# Changing an antibody Fv against a Vibrio helix-turn-helix protein

The target is a helix-turn-helix domain-containing protein from the Vibrio harveyi group, and the sequence used here may be one domain of it. The site is a small, highly charged surface made of helices and their adjoining loops. The binder is an antibody Fv with a heavy chain (HC) and a light chain (LC).

Target sequence: MGVDTAIRMGMAKEKLSSSDMAGRCGVVRSTVSRWVNGKTTPSQEQQKEMAEIFRVKYNSFGGVSIRKSKPTYLD

Starting design: VH: EVQLLESGGGLVQPGGSLRLSCAASGFTVSKYYMTWVRQAPGKGLEWVSSIKDGGGRTYYADSVKGRFTISRDNSKNTLYLQMNSLRAEDTAVYYCAKQRTESYADLALGLWGRGTLVTVSS VL: DIQMTQSPSSLSASVGDRVTITCRASQSIRSYLNWYQQKPGKAPKLLIYAASSLQSGVPSRFSGSGSGTDFTLTISSLQPEDFATYYCQQDLLIQGTFGQGTKLEIK

Folding the sequences together gives this model.
Amino acid sequence: MGVDTAIRMGMAKEKLSSSDMAGRCGVVRSTVSRWVNGKTTPSQEQQKEMAEIFRVKYNSFGGVSIRKSKPTYLD
Amino acid sequence: EVQLLESGGGLVQPGGSLRLSCAASGFTVSKYYMTWVRQAPGKGLEWVSSIKDGGGRTYYADSVKGRFTISRDNSKNTLYLQMNSLRAEDTAVYYCAKQRTESYADLALGLWGRGTLVTVSS
Amino acid sequence: DIQMTQSPSSLSASVGDRVTITCRASQSIRSYLNWYQQKPGKAPKLLIYAASSLQSGVPSRFSGSGSGTDFTLTISSLQPEDFATYYCQQDLLIQGTFGQGTKLEIK
């Protein structure tokens, strides 16, 4: 599952608009639009924040798990 | 004991500068979303600025953008607010506050310092 | 930007009364609403988070309810130590705005 799909699903689950998501992430609305349409990818830090907002594990969110820096959170 | 202690307030003329400090004990500042909230005398609470855990992204109220800078020094476990180009309307008690949990899903401010008074007056 | 409007701005009540304070958001904030108590000369204290969850150490006479745009803080039996100003705050957005406050005076 791509990061853009994971963001769209999480936003639908939590009933967050693009404006809500932008305000929660501290970015402009067009940045969220580019994320949800797959034009750009949020940073690893931003993906971890979104996983927390969506109440999902980071590695199930669609983020890249680098073996040397795998997340310390597993639940 | 988990505590926040603000310092650096005082009397300053318009156009002046102050640097506020918020010393944390009993927890690691860099693990939490940290916030400055101010309260003008006899008025309500106003969010001023926050700094994110980890990468340290910063956020500011429109009324202070370009004049105030939030920062932290992880080696001293201390949060700062550099206030430049001060105006009379910046007169307030400044509180530092800590996010209740480590989760970004919950930004409620669970721990507050005692506050430090900044007076901007001719 | 989300505006938070509290009602009433102030009220007087007697010890033992049931007190209700309301908070309205200018747009839906789901359950991203917090309540704080502030006594004169003191820092604010978190009472309620996530609209209805009681913060540790807060007496059970305090409760919160609501979702969307309309929220209430209820004190079931007012005590003398509850004289304070109460603030709601939305934390849906990172720029978490506060209501203007409700001052509660004990008769």

Numbering runs sequentially along each chain, and binder residues are marked HC or LC. All structures are computed, and every effect described rests on a model's rating of the predicted interface, with nothing measured.

In the starting design, both chains gather around target Arg24. HC Leu107 and LC Tyr32 lie against it, and the backbones of HC Tyr104, HC Ala105, LC Asp91 and LC Leu92 form hydrogen bonds with it. On one side, the CDR-L3 loop covers target Asp20 and Gly23. On the other, the heavy chain faces an acidic patch of target Glu45, Glu49 and Glu52, where HC Lys52 and HC Arg57 form salt bridges with Glu49.

Each round starts from the best design so far, the incumbent, and is compared with it.

## Round 1: LC isoleucine 94 to threonine

Changing LC isoleucine 94 to threonine makes the design rank far worse. In the incumbent, this CDR-L3 residue shares a backbone-to-backbone hydrogen bond with target Gly23. The model cannot place the variant on the target with confidence, so there are no new contacts to compare.

Threonine keeps the backbone groups and the branched shape of isoleucine, but it is smaller and polar. The loop may need a larger nonpolar side chain here to hold its backbone against the target. LC Ile94 stays.

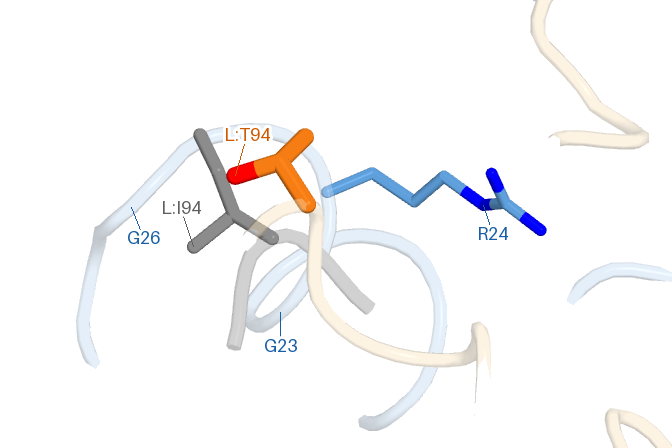
LC isoleucine 94 to threonine, with the old side chain in gray, the new one in orange, and target Gly23, Arg24 and Gly26 in blue. The close-ups each come from a single predicted structure, whose polar contacts are dashed; a bond that most other predictions lack is treated as absent in the text.

## Round 2: HC lysine 52 to tyrosine

HC lysine 52 to tyrosine is predicted to be severely damaging. The lysine, in CDR-H2, rests against target Glu49 and forms a salt bridge with it, whereas the variant has no reliable predicted position on the target.

A flexible, positive side chain suits this acidic patch. Tyrosine removes the charge and adds a rigid ring, and either could account for the loss. The starting design remains the incumbent.

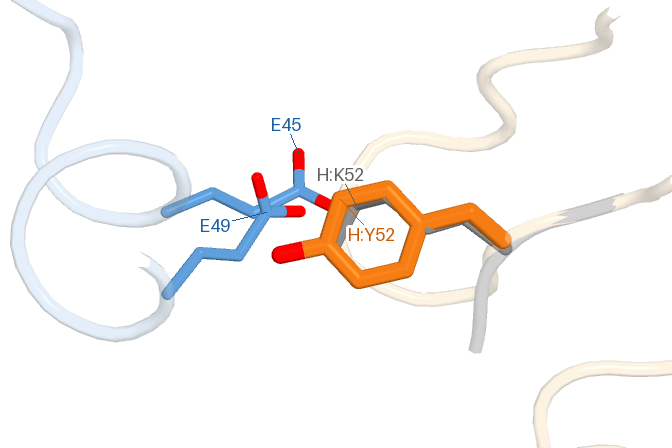
HC lysine 52 to tyrosine, overlaid on the incumbent's pose beside target Glu45 and Glu49.

## Round 3: HC aspartate 53 to asparagine

With HC aspartate 53 changed to asparagine, the design ranks better. Both versions of this CDR-H2 residue only graze target Glu45. Elsewhere, HC Lys52 gains a hydrogen bond to the backbone of target Cys25, and LC Leu93 loses its contact with target Asp20.

Asparagine is about the size of aspartate but is neutral. The gain plausibly comes from removing a negative charge near the target's glutamates, which may also let the neighboring HC Lys52 settle differently. HC Asn53 is carried forward.

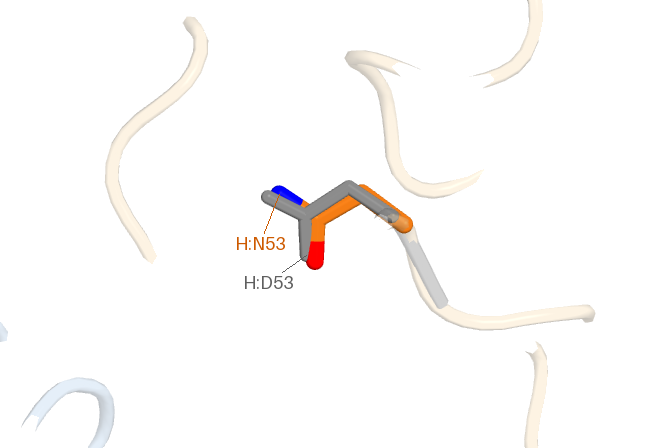
HC aspartate 53 to asparagine, with no target residue near enough to be drawn.

## Round 4: HC tyrosine 104 to arginine

Changing HC tyrosine 104 to arginine leaves the design much less likely to bind, by the model. This CDR-H3 tyrosine spans the site: its backbone hydrogen-bonds with target Arg24 and Glu52, and it lies against target Glu49, Glu52 and Ile53. No trustworthy complex emerges for the variant.

Arginine might seem a natural partner for the glutamates. The result suggests that the flat aromatic ring supplies a fit that positive charge cannot replace. The incumbent keeps HC Tyr104.

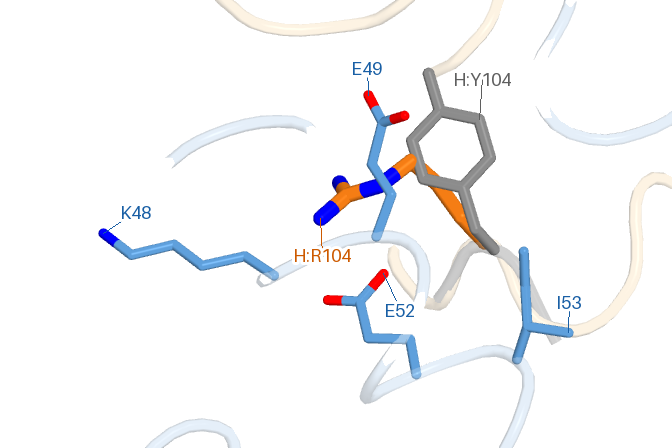
HC tyrosine 104 to arginine, overlaid on the incumbent's pose with target Lys48, Glu49, Glu52 and Ile53.

## Round 5: LC tyrosine 49 to histidine

LC tyrosine 49 to histidine ranks worse. This is a framework position, and neither residue makes a lasting contact with the target, so the contacts do not explain the result. The smaller, more polar histidine may give less support to the nearby binding loops, though that is conjecture. The change is dropped.

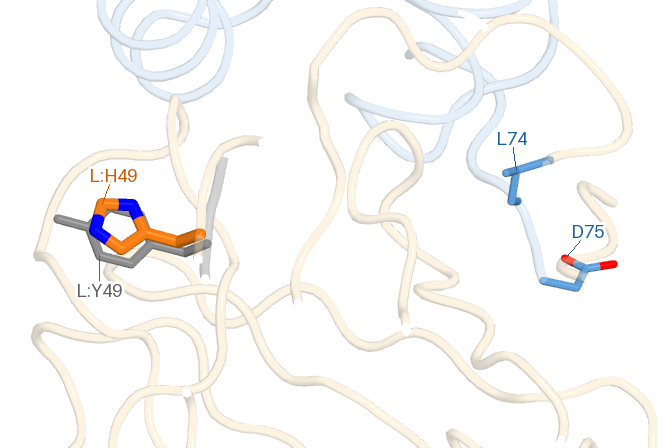
LC tyrosine 49 to histidine, shown with target Leu74 and Asp75.

## Round 6: LC arginine 30 to lysine

The model predicts LC arginine 30 to lysine to be advantageous. The arginine, in CDR-L1, lies against target Lys15 and hydrogen-bonds to the backbone of target Glu14. Lysine keeps the first contact and trades the second for a salt bridge with target Asp20.

Both side chains are positive, so the difference probably lies in where the charge sits. The shorter lysine, with its compact amino group, appears better placed to pair with the aspartate. LC Lys30 joins HC Asn53 in the incumbent.

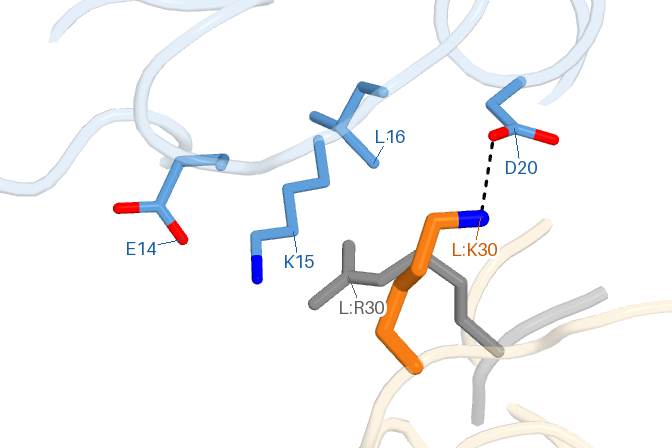
LC arginine 30 to lysine, among target Glu14, Lys15, Leu16 and Asp20.

## Round 7: LC leucine 92 to tyrosine

The design ranks far worse when LC leucine 92 is changed to tyrosine. In CDR-L3, the leucine sits against target Asp20 and makes a backbone hydrogen bond to target Arg24. Tyrosine keeps both, adds a hydrogen bond to target Asp20, and presses against target Leu16 and Arg24.

However, the Fv shifts on the target. HC Tyr104 and HC Ala105 lose their backbone hydrogen bonds to target Arg24, and HC Lys52 loses its bond to target Cys25. New hydrogen bonds link HC Ser103 to target Glu52 and LC Lys30 to the backbone of target Glu14. The bulky ring seems to win local contacts at the cost of the heavy chain's hold on the center of the site. LC Leu92 is retained.

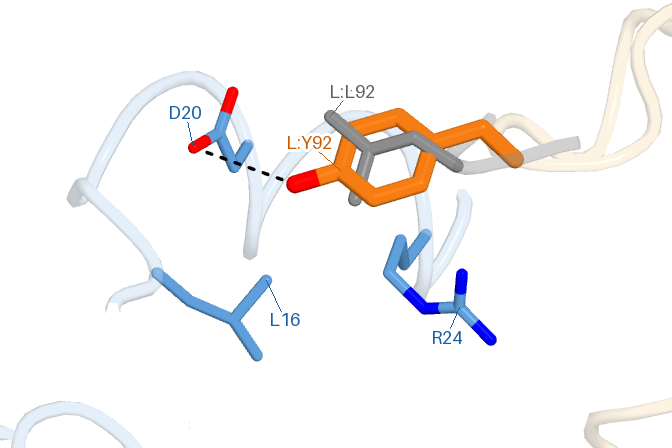
LC leucine 92 to tyrosine, next to target Leu16, Asp20 and Arg24.

## Round 8: LC lysine 30 to threonine

By the model, changing LC lysine 30 to threonine makes binding less likely. The lysine lies along target Lys15 and pairs with target Asp20, while threonine merely brushes target Glu14 and Lys15. HC Ala105 also loses its backbone hydrogen bond to target Arg24.

Threonine is short and uncharged, so the result supports the inference that the salt bridge is what favors lysine here. The incumbent is unchanged.

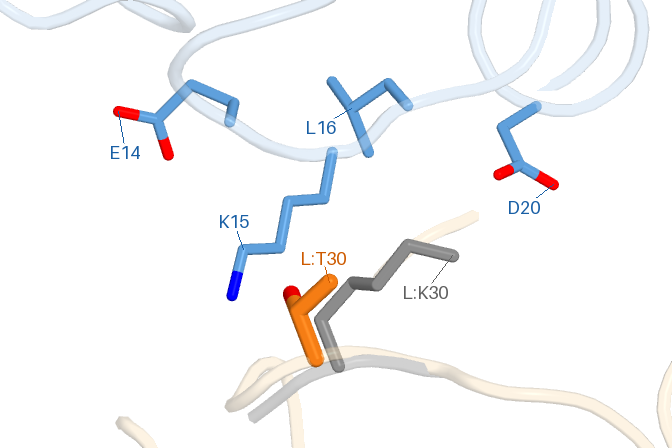
LC lysine 30 to threonine, with target Glu14, Lys15, Leu16 and Asp20.

## Round 9: HC tyrosine 33 to phenylalanine

HC tyrosine 33 to phenylalanine ranks better than the incumbent. Neither residue at this CDR-H1 position touches the target consistently, so the contacts offer no explanation. The change removes only a hydroxyl group, which could affect how the heavy-chain loops fit together. HC Phe33 is carried forward with HC Asn53 and LC Lys30.

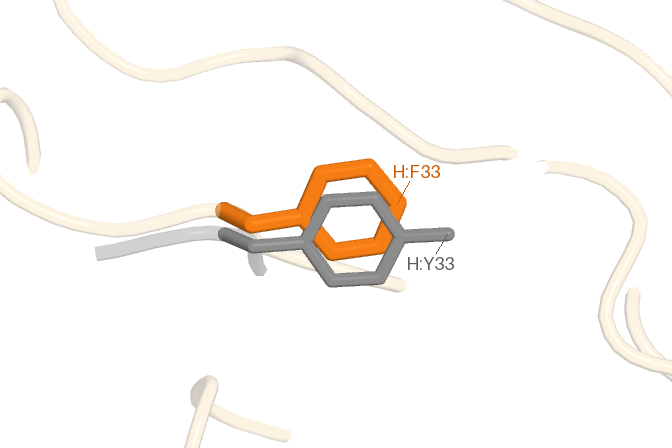
HC tyrosine 33 to phenylalanine, with no target residue close enough to appear.

## Round 10: LC tyrosine 32 to arginine and LC aspartate 91 to valine

Together, LC tyrosine 32 to arginine and LC aspartate 91 to valine are predicted to be highly damaging. Both original residues engage target Arg24, the CDR-L1 tyrosine by lying against it and the CDR-L3 aspartate through a backbone hydrogen bond. The model finds no dependable placement for the variant.

The pair adds a positive charge and removes a negative one close to a target arginine, and it also takes away an aromatic surface. That probably makes the pocket less hospitable, but the two effects cannot be separated. Neither change is kept.

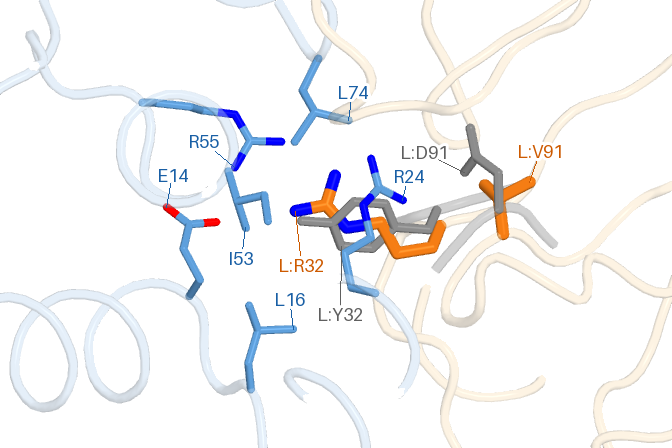
LC tyrosine 32 to arginine and LC aspartate 91 to valine, overlaid on the incumbent's pose with target Glu14, Leu16, Arg24, Ile53, Arg55 and Leu74.

## Round 11: HC lysine 52 to tyrosine and HC aspartate 106 to tryptophan

Combining HC lysine 52 to tyrosine with HC aspartate 106 to tryptophan gives a design that ranks far worse. The lysine's salt bridge with target Glu49 and its hydrogen bond to the backbone of target Cys25 disappear. The tyrosine instead leans on Glu49 and bonds to the backbone of target Arg24. In CDR-H3, the aspartate only skims target Arg24, and the tryptophan is just as marginal against target Arg24 and Arg55.

Elsewhere, HC Arg57 gains a salt bridge with target Glu49, HC Glu102 meets target Leu74, and LC Leu93 meets target Asp20, while LC Lys30 loses a contact with target Leu16. Given round 2, replacing the lysine could be enough to explain the drop, and the tryptophan's own effect is unknown. The incumbent stands.

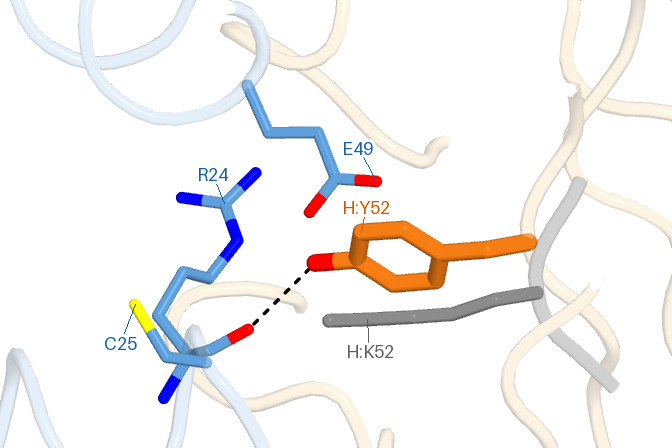
HC lysine 52 to tyrosine, near target Arg24, Cys25 and Glu49.

## Round 12: LC leucine 92 to isoleucine

With LC leucine 92 changed to isoleucine, the model rates binding as much less likely. Isoleucine still rests on target Asp20, but the backbone hydrogen bond to target Arg24 is gone.

The two residues are the same size, but isoleucine branches closer to the backbone and may distort the loop. One lost bond may not account for so large a drop. Taken with round 7, the result suggests that this position depends on leucine's particular shape, and LC Leu92 stays.

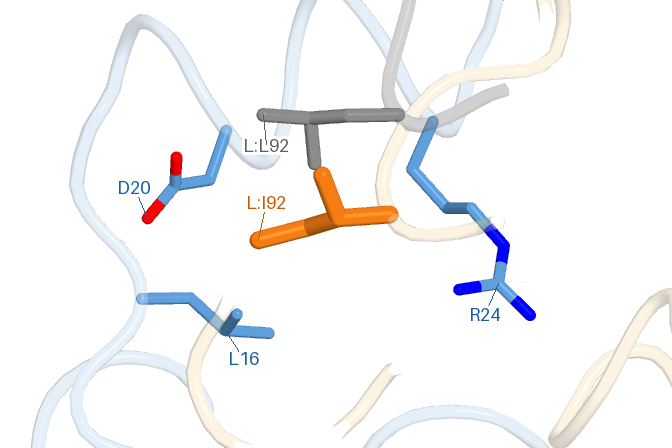
LC leucine 92 to isoleucine, beside target Leu16, Asp20 and Arg24.

## Round 13: HC asparagine 53 to arginine and HC glutamine 99 to alanine

HC asparagine 53 to arginine, made along with HC glutamine 99 to alanine, is predicted to be advantageous. Where asparagine hardly reaches target Glu45, arginine forms salt bridges with target Glu45 and Glu52. HC position 99, in CDR-H3, has no stable target contact before or after. LC Lys30 loses its contact with target Leu16.

The salt bridges are a plausible cause, since they extend a trend at HC position 53 from negative to neutral to positive. Neither change is tested alone, however, so the gain belongs to the pair. Both enter the incumbent.

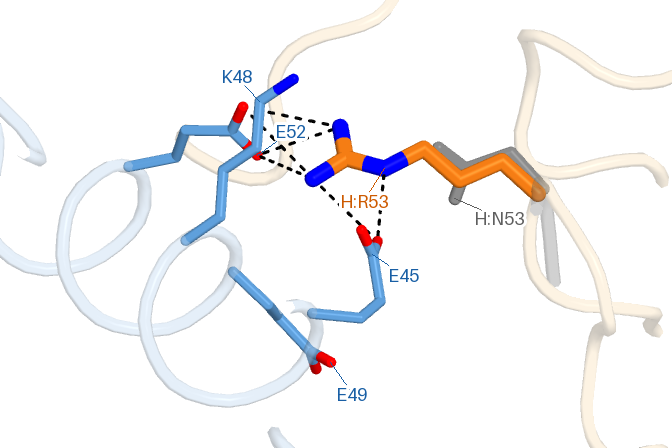
HC asparagine 53 to arginine, with target Glu45, Lys48, Glu49 and Glu52.

## Round 14: LC isoleucine 94 to leucine

LC isoleucine 94 to leucine is predicted to be tolerated, ranking about level with the incumbent. Leucine preserves the backbone hydrogen bond with target Gly23 and the contact that isoleucine now makes with target Arg24. It also reaches target Gly26, with no clear benefit.

Set against the threonine of round 1, this suggests that nonpolar bulk matters here more than the exact branching. The incumbent keeps LC Ile94.

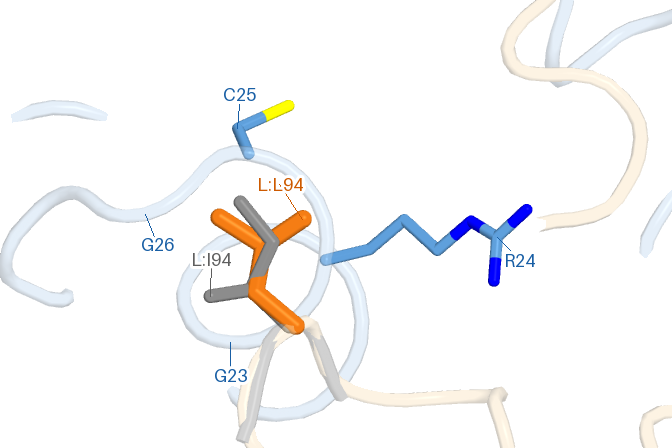
LC isoleucine 94 to leucine, alongside target Gly23, Arg24, Cys25 and Gly26.

## Round 15: HC arginine 57 to serine

Changing HC arginine 57 to serine leaves the ranking about the same. In the incumbent, this CDR-H2 arginine hydrogen-bonds to the backbone of target Gly26 and no longer has its starting salt bridge with target Glu49. Serine makes no persistent contact.

The hydrogen bond therefore seems to contribute little, and the charge may be dispensable because HC Lys52 and HC Arg53 already engage the acidic patch. The change is not adopted.

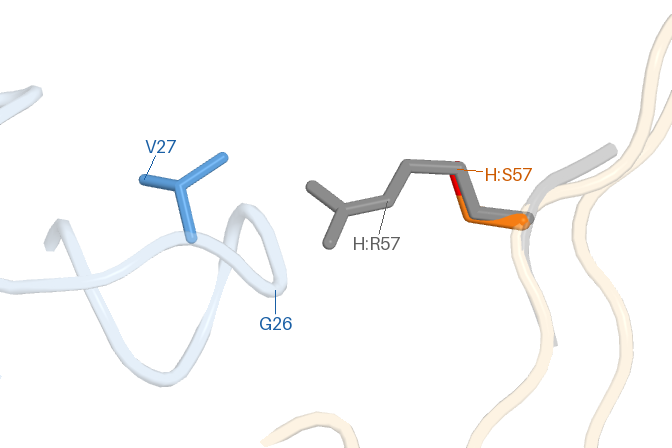
HC arginine 57 to serine, near target Gly26 and Val27.

## The resulting design

The best design is the incumbent from round 13. Relative to the start, it carries HC tyrosine 33 to phenylalanine, HC aspartate 53 to arginine, HC glutamine 99 to alanine and LC arginine 30 to lysine. It ranks far better than the starting design, and its interface is predicted with confidence.

Final design: VH: EVQLLESGGGLVQPGGSLRLSCAASGFTVSKYFMTWVRQAPGKGLEWVSSIKRGGGRTYYADSVKGRFTISRDNSKNTLYLQMNSLRAEDTAVYYCAKARTESYADLALGLWGRGTLVTVSS VL: DIQMTQSPSSLSASVGDRVTITCRASQSIKSYLNWYQQKPGKAPKLLIYAASSLQSGVPSRFSGSGSGTDFTLTISSLQPEDFATYYCQQDLLIQGTFGQGTKLEIK

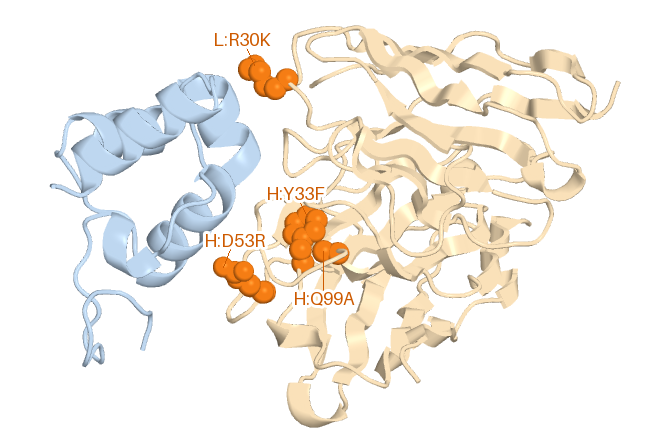
The whole final complex, with the target in pale blue, the binder in pale orange, and the side chains that differ from the start as orange spheres.

## What this target wants from a binder

The predictions favor a binder that encloses target Arg24. In the final design, HC Tyr104, HC Ala105 and LC Asp91 offer it backbone hydrogen bonds, while HC Leu107, LC Tyr32 and LC Ile94 provide nonpolar or aromatic surfaces. Among the residues tried, the model prefers tyrosine at HC 104, leucine at LC 92, and either isoleucine or leucine at LC 94.

Around that center, the predictions favor positive side chains that reach the target's acidic residues: HC Lys52 for Glu49, LC Lys30 for Asp20, and HC Arg53, tested only with HC Ala99, for Glu45 and Glu52. HC Arg57 appears replaceable. Away from direct contact, HC Phe33 and LC Tyr49 are preferred for reasons that remain unclear.

By the same predictions, a design should avoid aspartate at HC 53, tyrosine at HC 52, arginine at HC 104, threonine at LC 30 or LC 94, and the pairing of LC Arg32 with LC Val91. At LC 92, both the bulkier tyrosine and the differently branched isoleucine are strongly disfavored. Added contacts appear to be worth little if they disturb the fit around target Arg24.